Side-chain substitutions in a minibinder against GyrI

A proline in a surface loop, flanked by a phenylalanine, an asparagine and a valine, is the landmark of this site on the DNA gyrase inhibitor GyrI from Fluviicoccus. The rest of the site is helical and largely polar. All structures here are modeled, so read every effect on binding as a prediction rather than a measurement.

Target: MIVELKERKPVTVACLRYTGPYGAGIEPFWRNTVYEWLREEGLLGRGRYGISLDNPGVTPPEQCRYDAGVEAPLGYFPTQNAHLTTLPGGLYAVTRFQGKPSQIGAVWQALLEAWLPDSGYRHAGSPPYEYVPPDAAFNPVTGEISCEICVPVVKC

Starting binder (94 residues): SGHIRVVLEDDASPEVAKVAKDVAKEFPDDGTQVLRVSQDPNGNAFFDHYKKKPGFEKIKDESLVEYVKLGPLKVRGTKSLDEVAEELRNFLRQ

Computed backbone of the complex, before any changes:
Amino acid sequence: MIVELKERKPVTVACLRYTGPYGAGIEPFWRNTVYEWLREEGLLGRGRYGISLDNPGVTPPEQCRYDAGVEAPLGYFPTQNAHLTTLPGGLYAVTRFQGKPSQIGAVWQALLEAWLPDSGYRHAGSPPYEYVPPDAAFNPVTGEISCEICVPVVKC
Amino acid sequence: SGHIRVVLEDDASPEVAKVAKDVAKEFPDDGTQVLRVSQDPNGNAFFDHYKKKPGFEKIKDESLVEYVKLGPLKVRGTKSLDEVAEELRNFLRQ
């Protein structure tokens, strides 16, 4: 697994919130709810953030929170049930993912449980996220997505 | 096969899948367009329409092909299958 250490600027994300088990419910949330909201708001074509607010290892599945959205335009006022979530600036461990959505969990696990413990870094405590650039590859024949998996870190 | 390709998500019902396949056959295509089909737990049908970007029409390695999304269509789960077909047909005519 290739992991890069990148300095990121802080970002404010306009989001809709999913509450429930991480896994099979996340992709339908993006497809059926978030993309419709982004279309209505004129926010399609922007880089997208999927923010994991809870650790499923310690938070009951029904209470896990996931924020899905885009960087908020300057002066944006959230509509519908949208809200703003701020991702702090600082150092992130970043790995690229390309594959089917069902495969992303294994890469998260490899990053957090195999790579991070021996890296000389530790989790900074702010939310990790998936970032999908505006020009990210999506293959509608295979269903493969492309994104960055980003974990906030500090040096041990 | 000479019409829009249909790709089904696991949550698409057999009935909606058949509608999508039958309607897609009405639209000739030289392998450039894809229609993805899904449903939510309330039975709402979602159709996502894609086309190969200019310059990718003849690339045979699918992993190298880039697509643009032409639009989504949502059809409420309360609609009949005939209504789903008509809404999808109108959507693909655009």

That proline is the target's P140. In the starting model, binder V34, R36, Y50 and Y67 gather around it, and binder E62 hydrogen-bonds to target N139 next door. On the helical side, binder D11 and K74 form salt bridges with target R31 and E36, respectively. Each round modifies the reference, meaning the best design so far.

1. K60E+P72R is predicted to improve binding greatly over the starting design. P72, on binder strand 4, only grazes target R39, whereas R72 hydrogen-bonds to the target's R31 backbone, lies against Y35 and forms a salt bridge with E36. Loop position 60 has no lasting contact either way. The arginine's reach and charge are the likely source of the gain, though it is not tested alone. Both substitutions enter the reference.

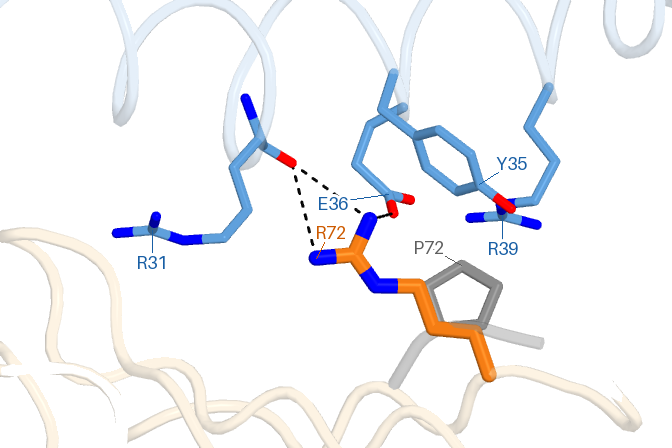
P72R near target R31, Y35, E36 and R39, with the old side chain gray, the new one orange and target residues blue. Here and below, any dashes link polar atoms that lie close in one sampled model; the text follows the consensus of the predictions, so the two can differ.

2. Given I59V+R72Q, the variant is expected to roughly equal the reference. Binder loop position 59 stays off the interface. Q72 keeps the hydrogen bond to the target's R31 backbone and the packing on Y35 but loses the salt bridge to E36, which binder K74 picks up. A positive charge at 72 therefore seems dispensable, at least with a neighbor compensating. The reference is unchanged.

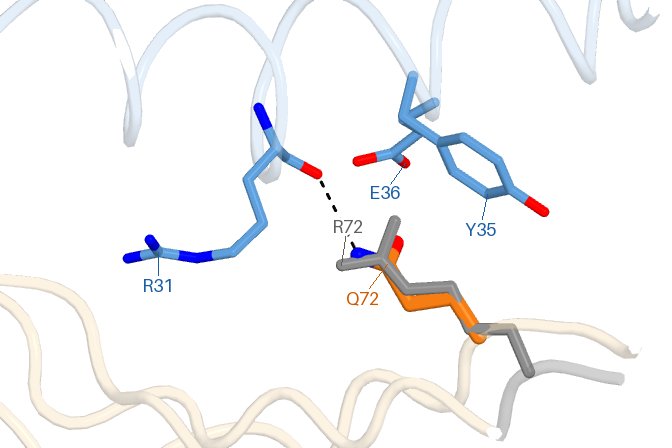
R72Q with target R31, Y35 and E36.

3. F46E+Y50I is a strongly affinity-reducing change in the prediction. In the reference, these aromatics on binder strand 3 cover both parts of the site, F46 against target E36 and Y50 against target F138 and P140. The variant cannot be placed reliably, so its contacts are unknown. A carboxylate beside E36 and a missing ring beside P140 could each hurt.

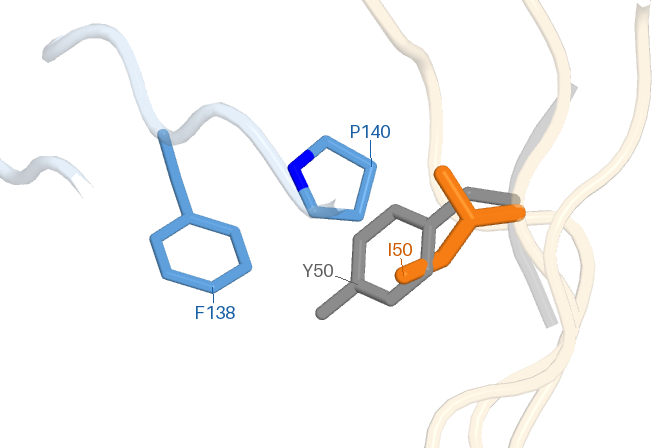
Y50I by target F138 and P140, with the variant laid onto the earlier design's pose.

4. What E9D+E62D does to predicted binding is reduce it. Both binder loop acids get one carbon shorter. D9 adds a salt bridge to target R31 while staying near the like-charged E27. D62 keeps its backbone hydrogen bond to target N139 and its packing on V141, but loses the side-chain bond to N139. That lost reach may outweigh the new ion pair.

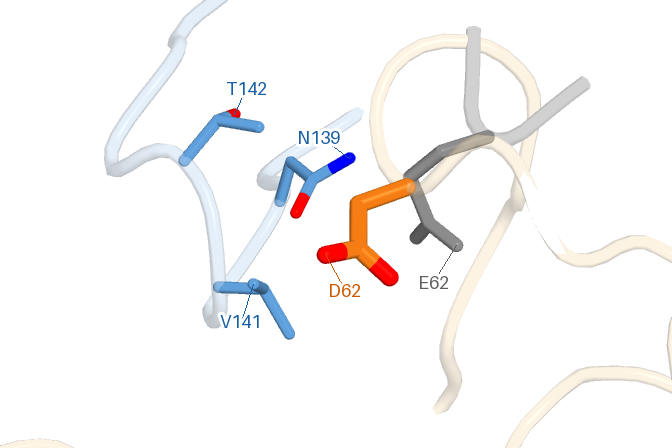
E62D with target N139, V141 and T142.

5. With V7E+D40Y, the variant is expected to fall short of the reference. On binder strand 1, E7 packs against target V141, which V7 only brushes. On strand 2, Y40 keeps the aspartate's contact with target N32 and adds a hydrogen bond to T33. These added contacts do not explain the decline, although a charge against a hydrophobic valine could carry a desolvation cost.

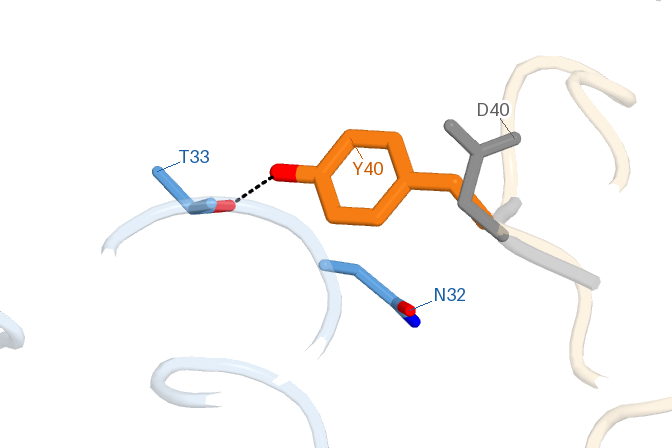
D40Y with target N32 and T33.

6. For the modeled complex, D11W+E62K is a severely affinity-reducing change. It removes the binder loop acid that pairs with target R31 and reverses the charge of the one that hydrogen-bonds to target N139. No dependable binding arrangement emerges. Plausibly, polar anchoring suffers in both parts of the site at once.

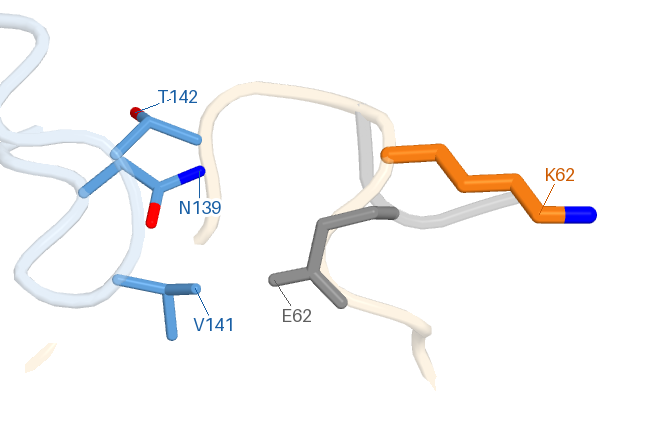
E62K with target N139, V141 and T142.

7. Y50F+R72E lowers predicted binding sharply. Binder F50 still packs on target F138 and P140. E72 finds a salt bridge with target R39 but gives up the arginine's contacts with R31, Y35 and E36, and binder E9 and S38 stop packing on R31. An acid probably fits poorly beside target E36, but the missing tyrosine hydroxyl may share the blame.

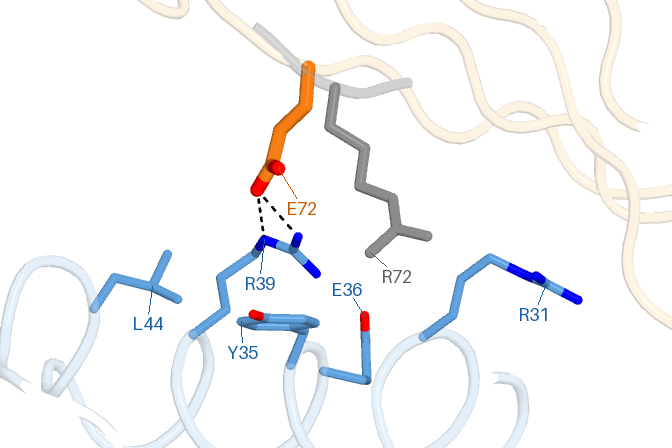
R72E with target R31, Y35, E36, R39 and L44.

8. Given E9A+Y50F, the variant is expected to fall far below the reference. Binder A9 escapes the like charge of target E27 but also loses its packing on R31. F50 again keeps the tyrosine's contacts with target F138 and P140. Either the R31 contact is worth more than the repulsion costs, or the hydroxyl matters in a way the contacts do not reveal.

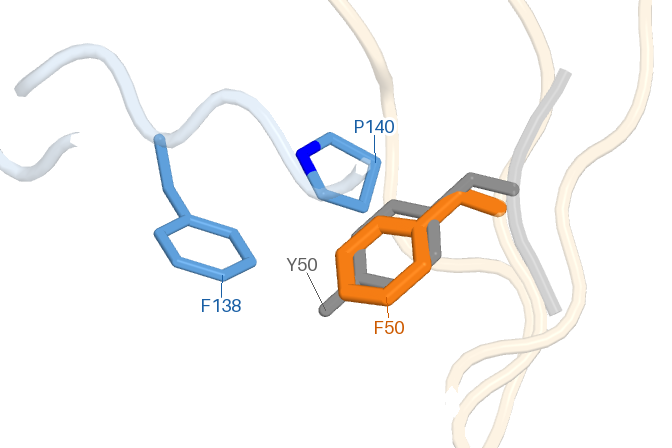
Y50F with target F138 and P140.

9. D48N+V68E is predicted to be an affinity-enhancing change. Neither position, on binder strands 3 and 4, makes a lasting target contact before or after. Elsewhere, binder S38 trades packing on target R31 for a hydrogen bond to N32. Net charge is unchanged, so the benefit may come from an indirect adjustment of the sheet, but the contacts leave the cause open. Both substitutions join K60E+P72R in the reference.

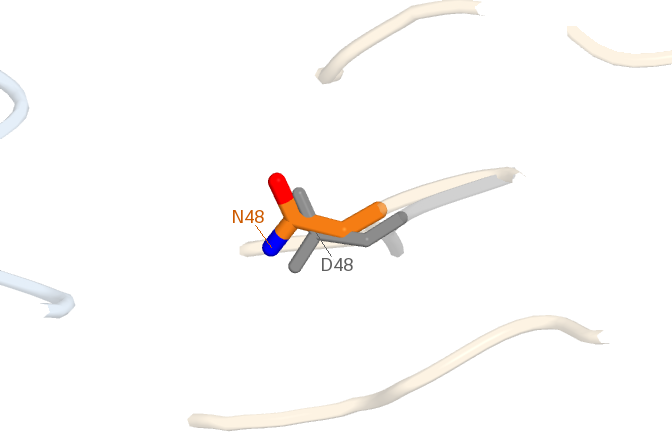
D48N, with no target residue close enough to be drawn.

10. The modeled effect of Y50M+K69E is to reduce binding drastically. In the reference, binder Y50 rests on target F138 and P140, and K69 on strand 4 hydrogen-bonds to target Y35. The variant's placement is too uncertain to read. Methionine lacks a flat ring to lay against proline, and glutamate cannot donate lysine's hydrogen bond, so either could be responsible.

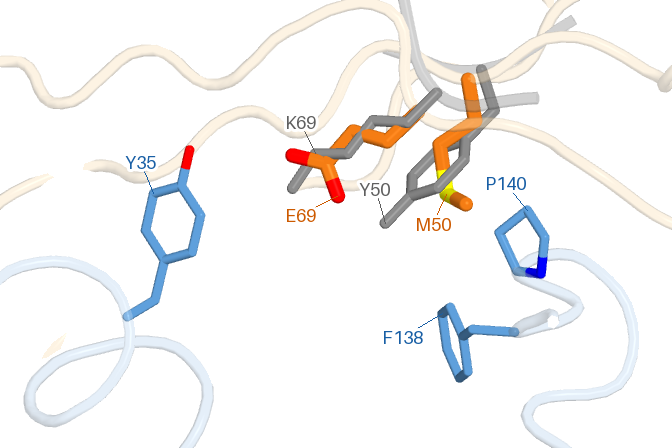
Y50M+K69E with target Y35, F138 and P140.

11. With E9S+E62N, expect the variant to trail the reference by a wide margin. Binder E9 has a salt bridge to target R31 in the current reference, and S9 makes no lasting contact. N62 retains only the backbone hydrogen bond to target N139, losing the side-chain bond and the packing on V141. Both replacements are polar, but apparently lack the length or charge to stand in for glutamate.

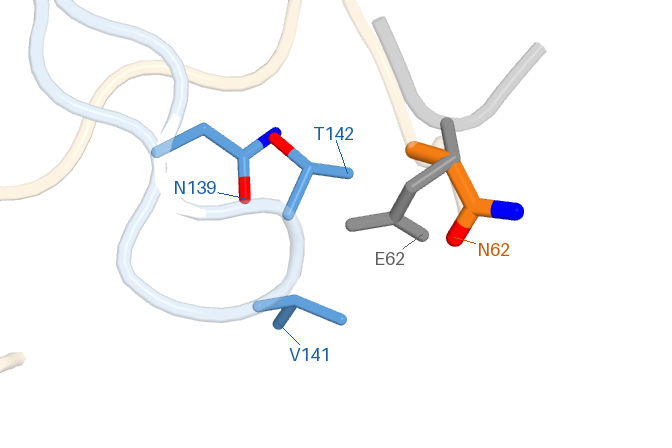
E62N with target N139, V141 and T142.

12. In the prediction, V7E+E62R is a heavily affinity-reducing change. Binder E7 again packs on target V141. R62 abandons target N139 and V141 and merely skims Q98, while binder Y67 loses the same two partners. This suggests that the glutamate at 62 helps seat neighboring residues on the target loop, though V7E may contribute to the loss.

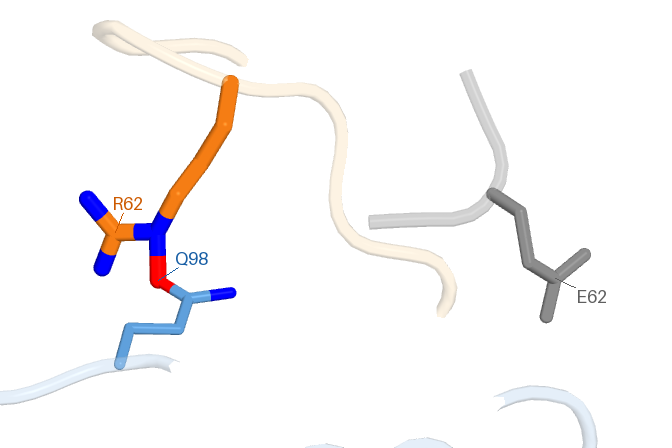
E62R near target Q98, with the old binder laid onto the new pose.

13. S63Y+K74R weakens predicted binding. Binder loop position 63 has no lasting contact as either residue, and position 74 on strand 4 only brushes target E36 as lysine or arginine. The visible losses are elsewhere: binder E62 no longer hydrogen-bonds to target N139, nor S38 to N32. A bulky tyrosine next to E62 may disturb that binder loop.

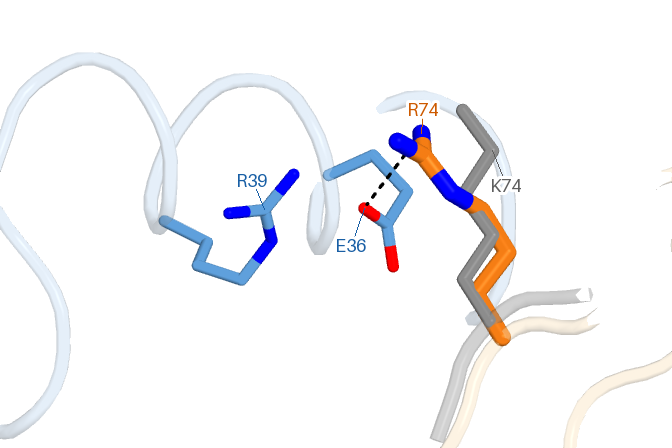
K74R with target E36 and R39.

14. Given R36M+Y67F, the variant is expected to bind far less well than the reference. On binder strand 2, M36 preserves packing on target F138 and P140 but cannot make the arginine's hydrogen bond to the P140 backbone. F67, on strand 4, keeps its contacts with target N139, P140 and V141, while binder E62 loses its side-chain bond to N139. Packing alone seems insufficient around this loop.

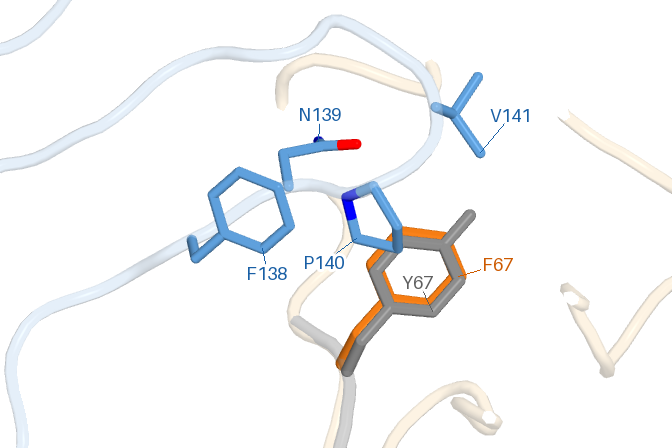
Y67F with target F138, N139, P140 and V141.

15. D40Y+E62S comes out as a large affinity-reducing change in the model. Binder Y40 still packs on target N32, this time without the bond to T33. S62 holds the backbone bond to target N139 and the contact with V141, but the side-chain bond goes, as it does with aspartate and asparagine. Binder K69 also loses its bond to target Y35, so the damage may be spread across the interface.

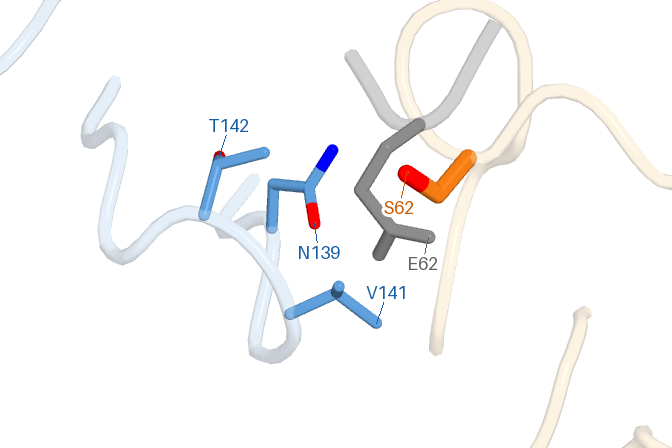
E62S with target N139, V141 and T142.

16. What R36A+Y50F does to predicted binding is cut it steeply. Binder A36 loses both the packing on target F138 and P140 and the hydrogen bond to the P140 backbone, while F50 keeps its packing. Truncating the arginine is the obvious suspect. However, every variant containing Y50F fares badly, so that substitution cannot be cleared.

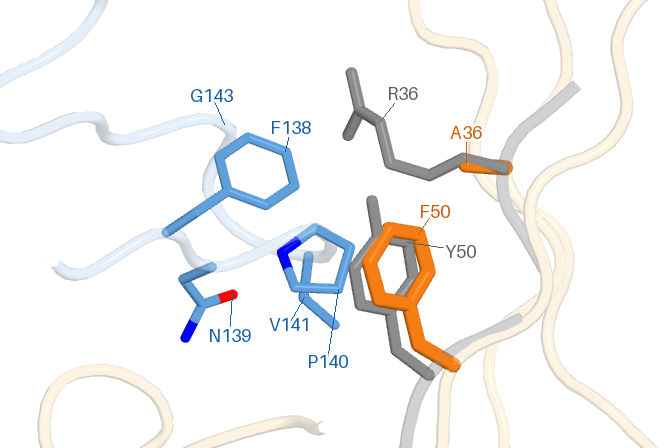
Y50F+R36A with target F138, N139, P140, V141 and G143.

17. With S38Y+Y67V, the variant is expected to fall well short of the reference. On binder strand 2, Y38 exchanges the serine's hydrogen bond to target N32 for packing on R31 and a bond to its backbone. V67 touches target F138 and P140 but loses N139 and V141. The binder shifts, and its E9 leaves target R31. Adding bulk on one side while removing it on the other may reseat the sheet unfavorably.

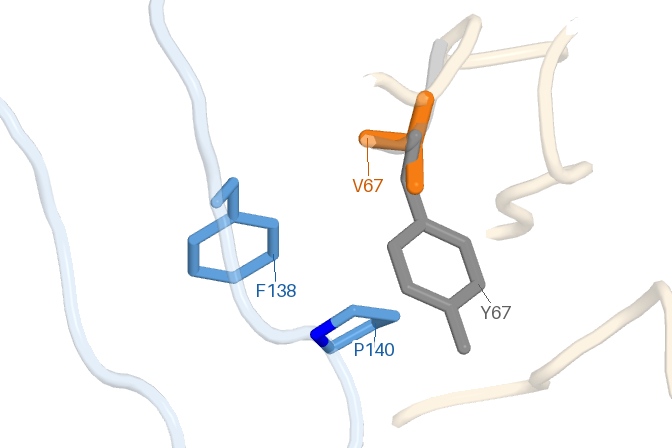
Y67V near target F138 and P140, with the old binder laid onto the new pose.

The best design overall is the one from round 9, carrying D48N+K60E+V68E+P72R. It has a confidently modeled interface and is predicted to bind far better than the start.

Final binder: SGHIRVVLEDDASPEVAKVAKDVAKEFPDDGTQVLRVSQDPNGNAFFNHYKKKPGFEKIEDESLVEYEKLGRLKVRGTKSLDEVAEELRNFLRQ

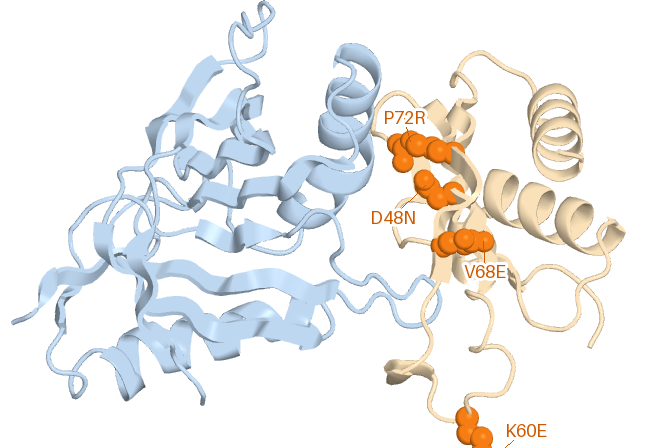
The final complex, with the target pale blue, the binder pale orange and side chains that differ from the start as orange spheres.

So what does this target want? Substitutions come in pairs here, so single-position preferences are inferences. At the target's F138–V141 loop, the predictions favor close packing combined with hydrogen bonds. That means keeping binder V34 and the tyrosines at 50 and 67 against P140, an arginine at 36 to bond to its backbone, and a glutamate at 62 to reach N139.

On the helical side, the predictions favor acids at binder positions 9 to 11 facing target R31, a small polar residue at 38 by N32, F46 against N32 and E36, and K69 bonding to Y35. Position 72 suits a long hydrogen-bond donor that can lie along target Y35, with arginine and glutamine doing about equally well.

The models argue against acids at binder positions 7, 46, 69 and 72, shorter or positive residues at 62, truncation at 9 or 36, and added bulk at 38, 40 or 63. Even Y50F should not be assumed safe. Positions with no target contact remain worth exploring, since a pair of them improves predicted binding here.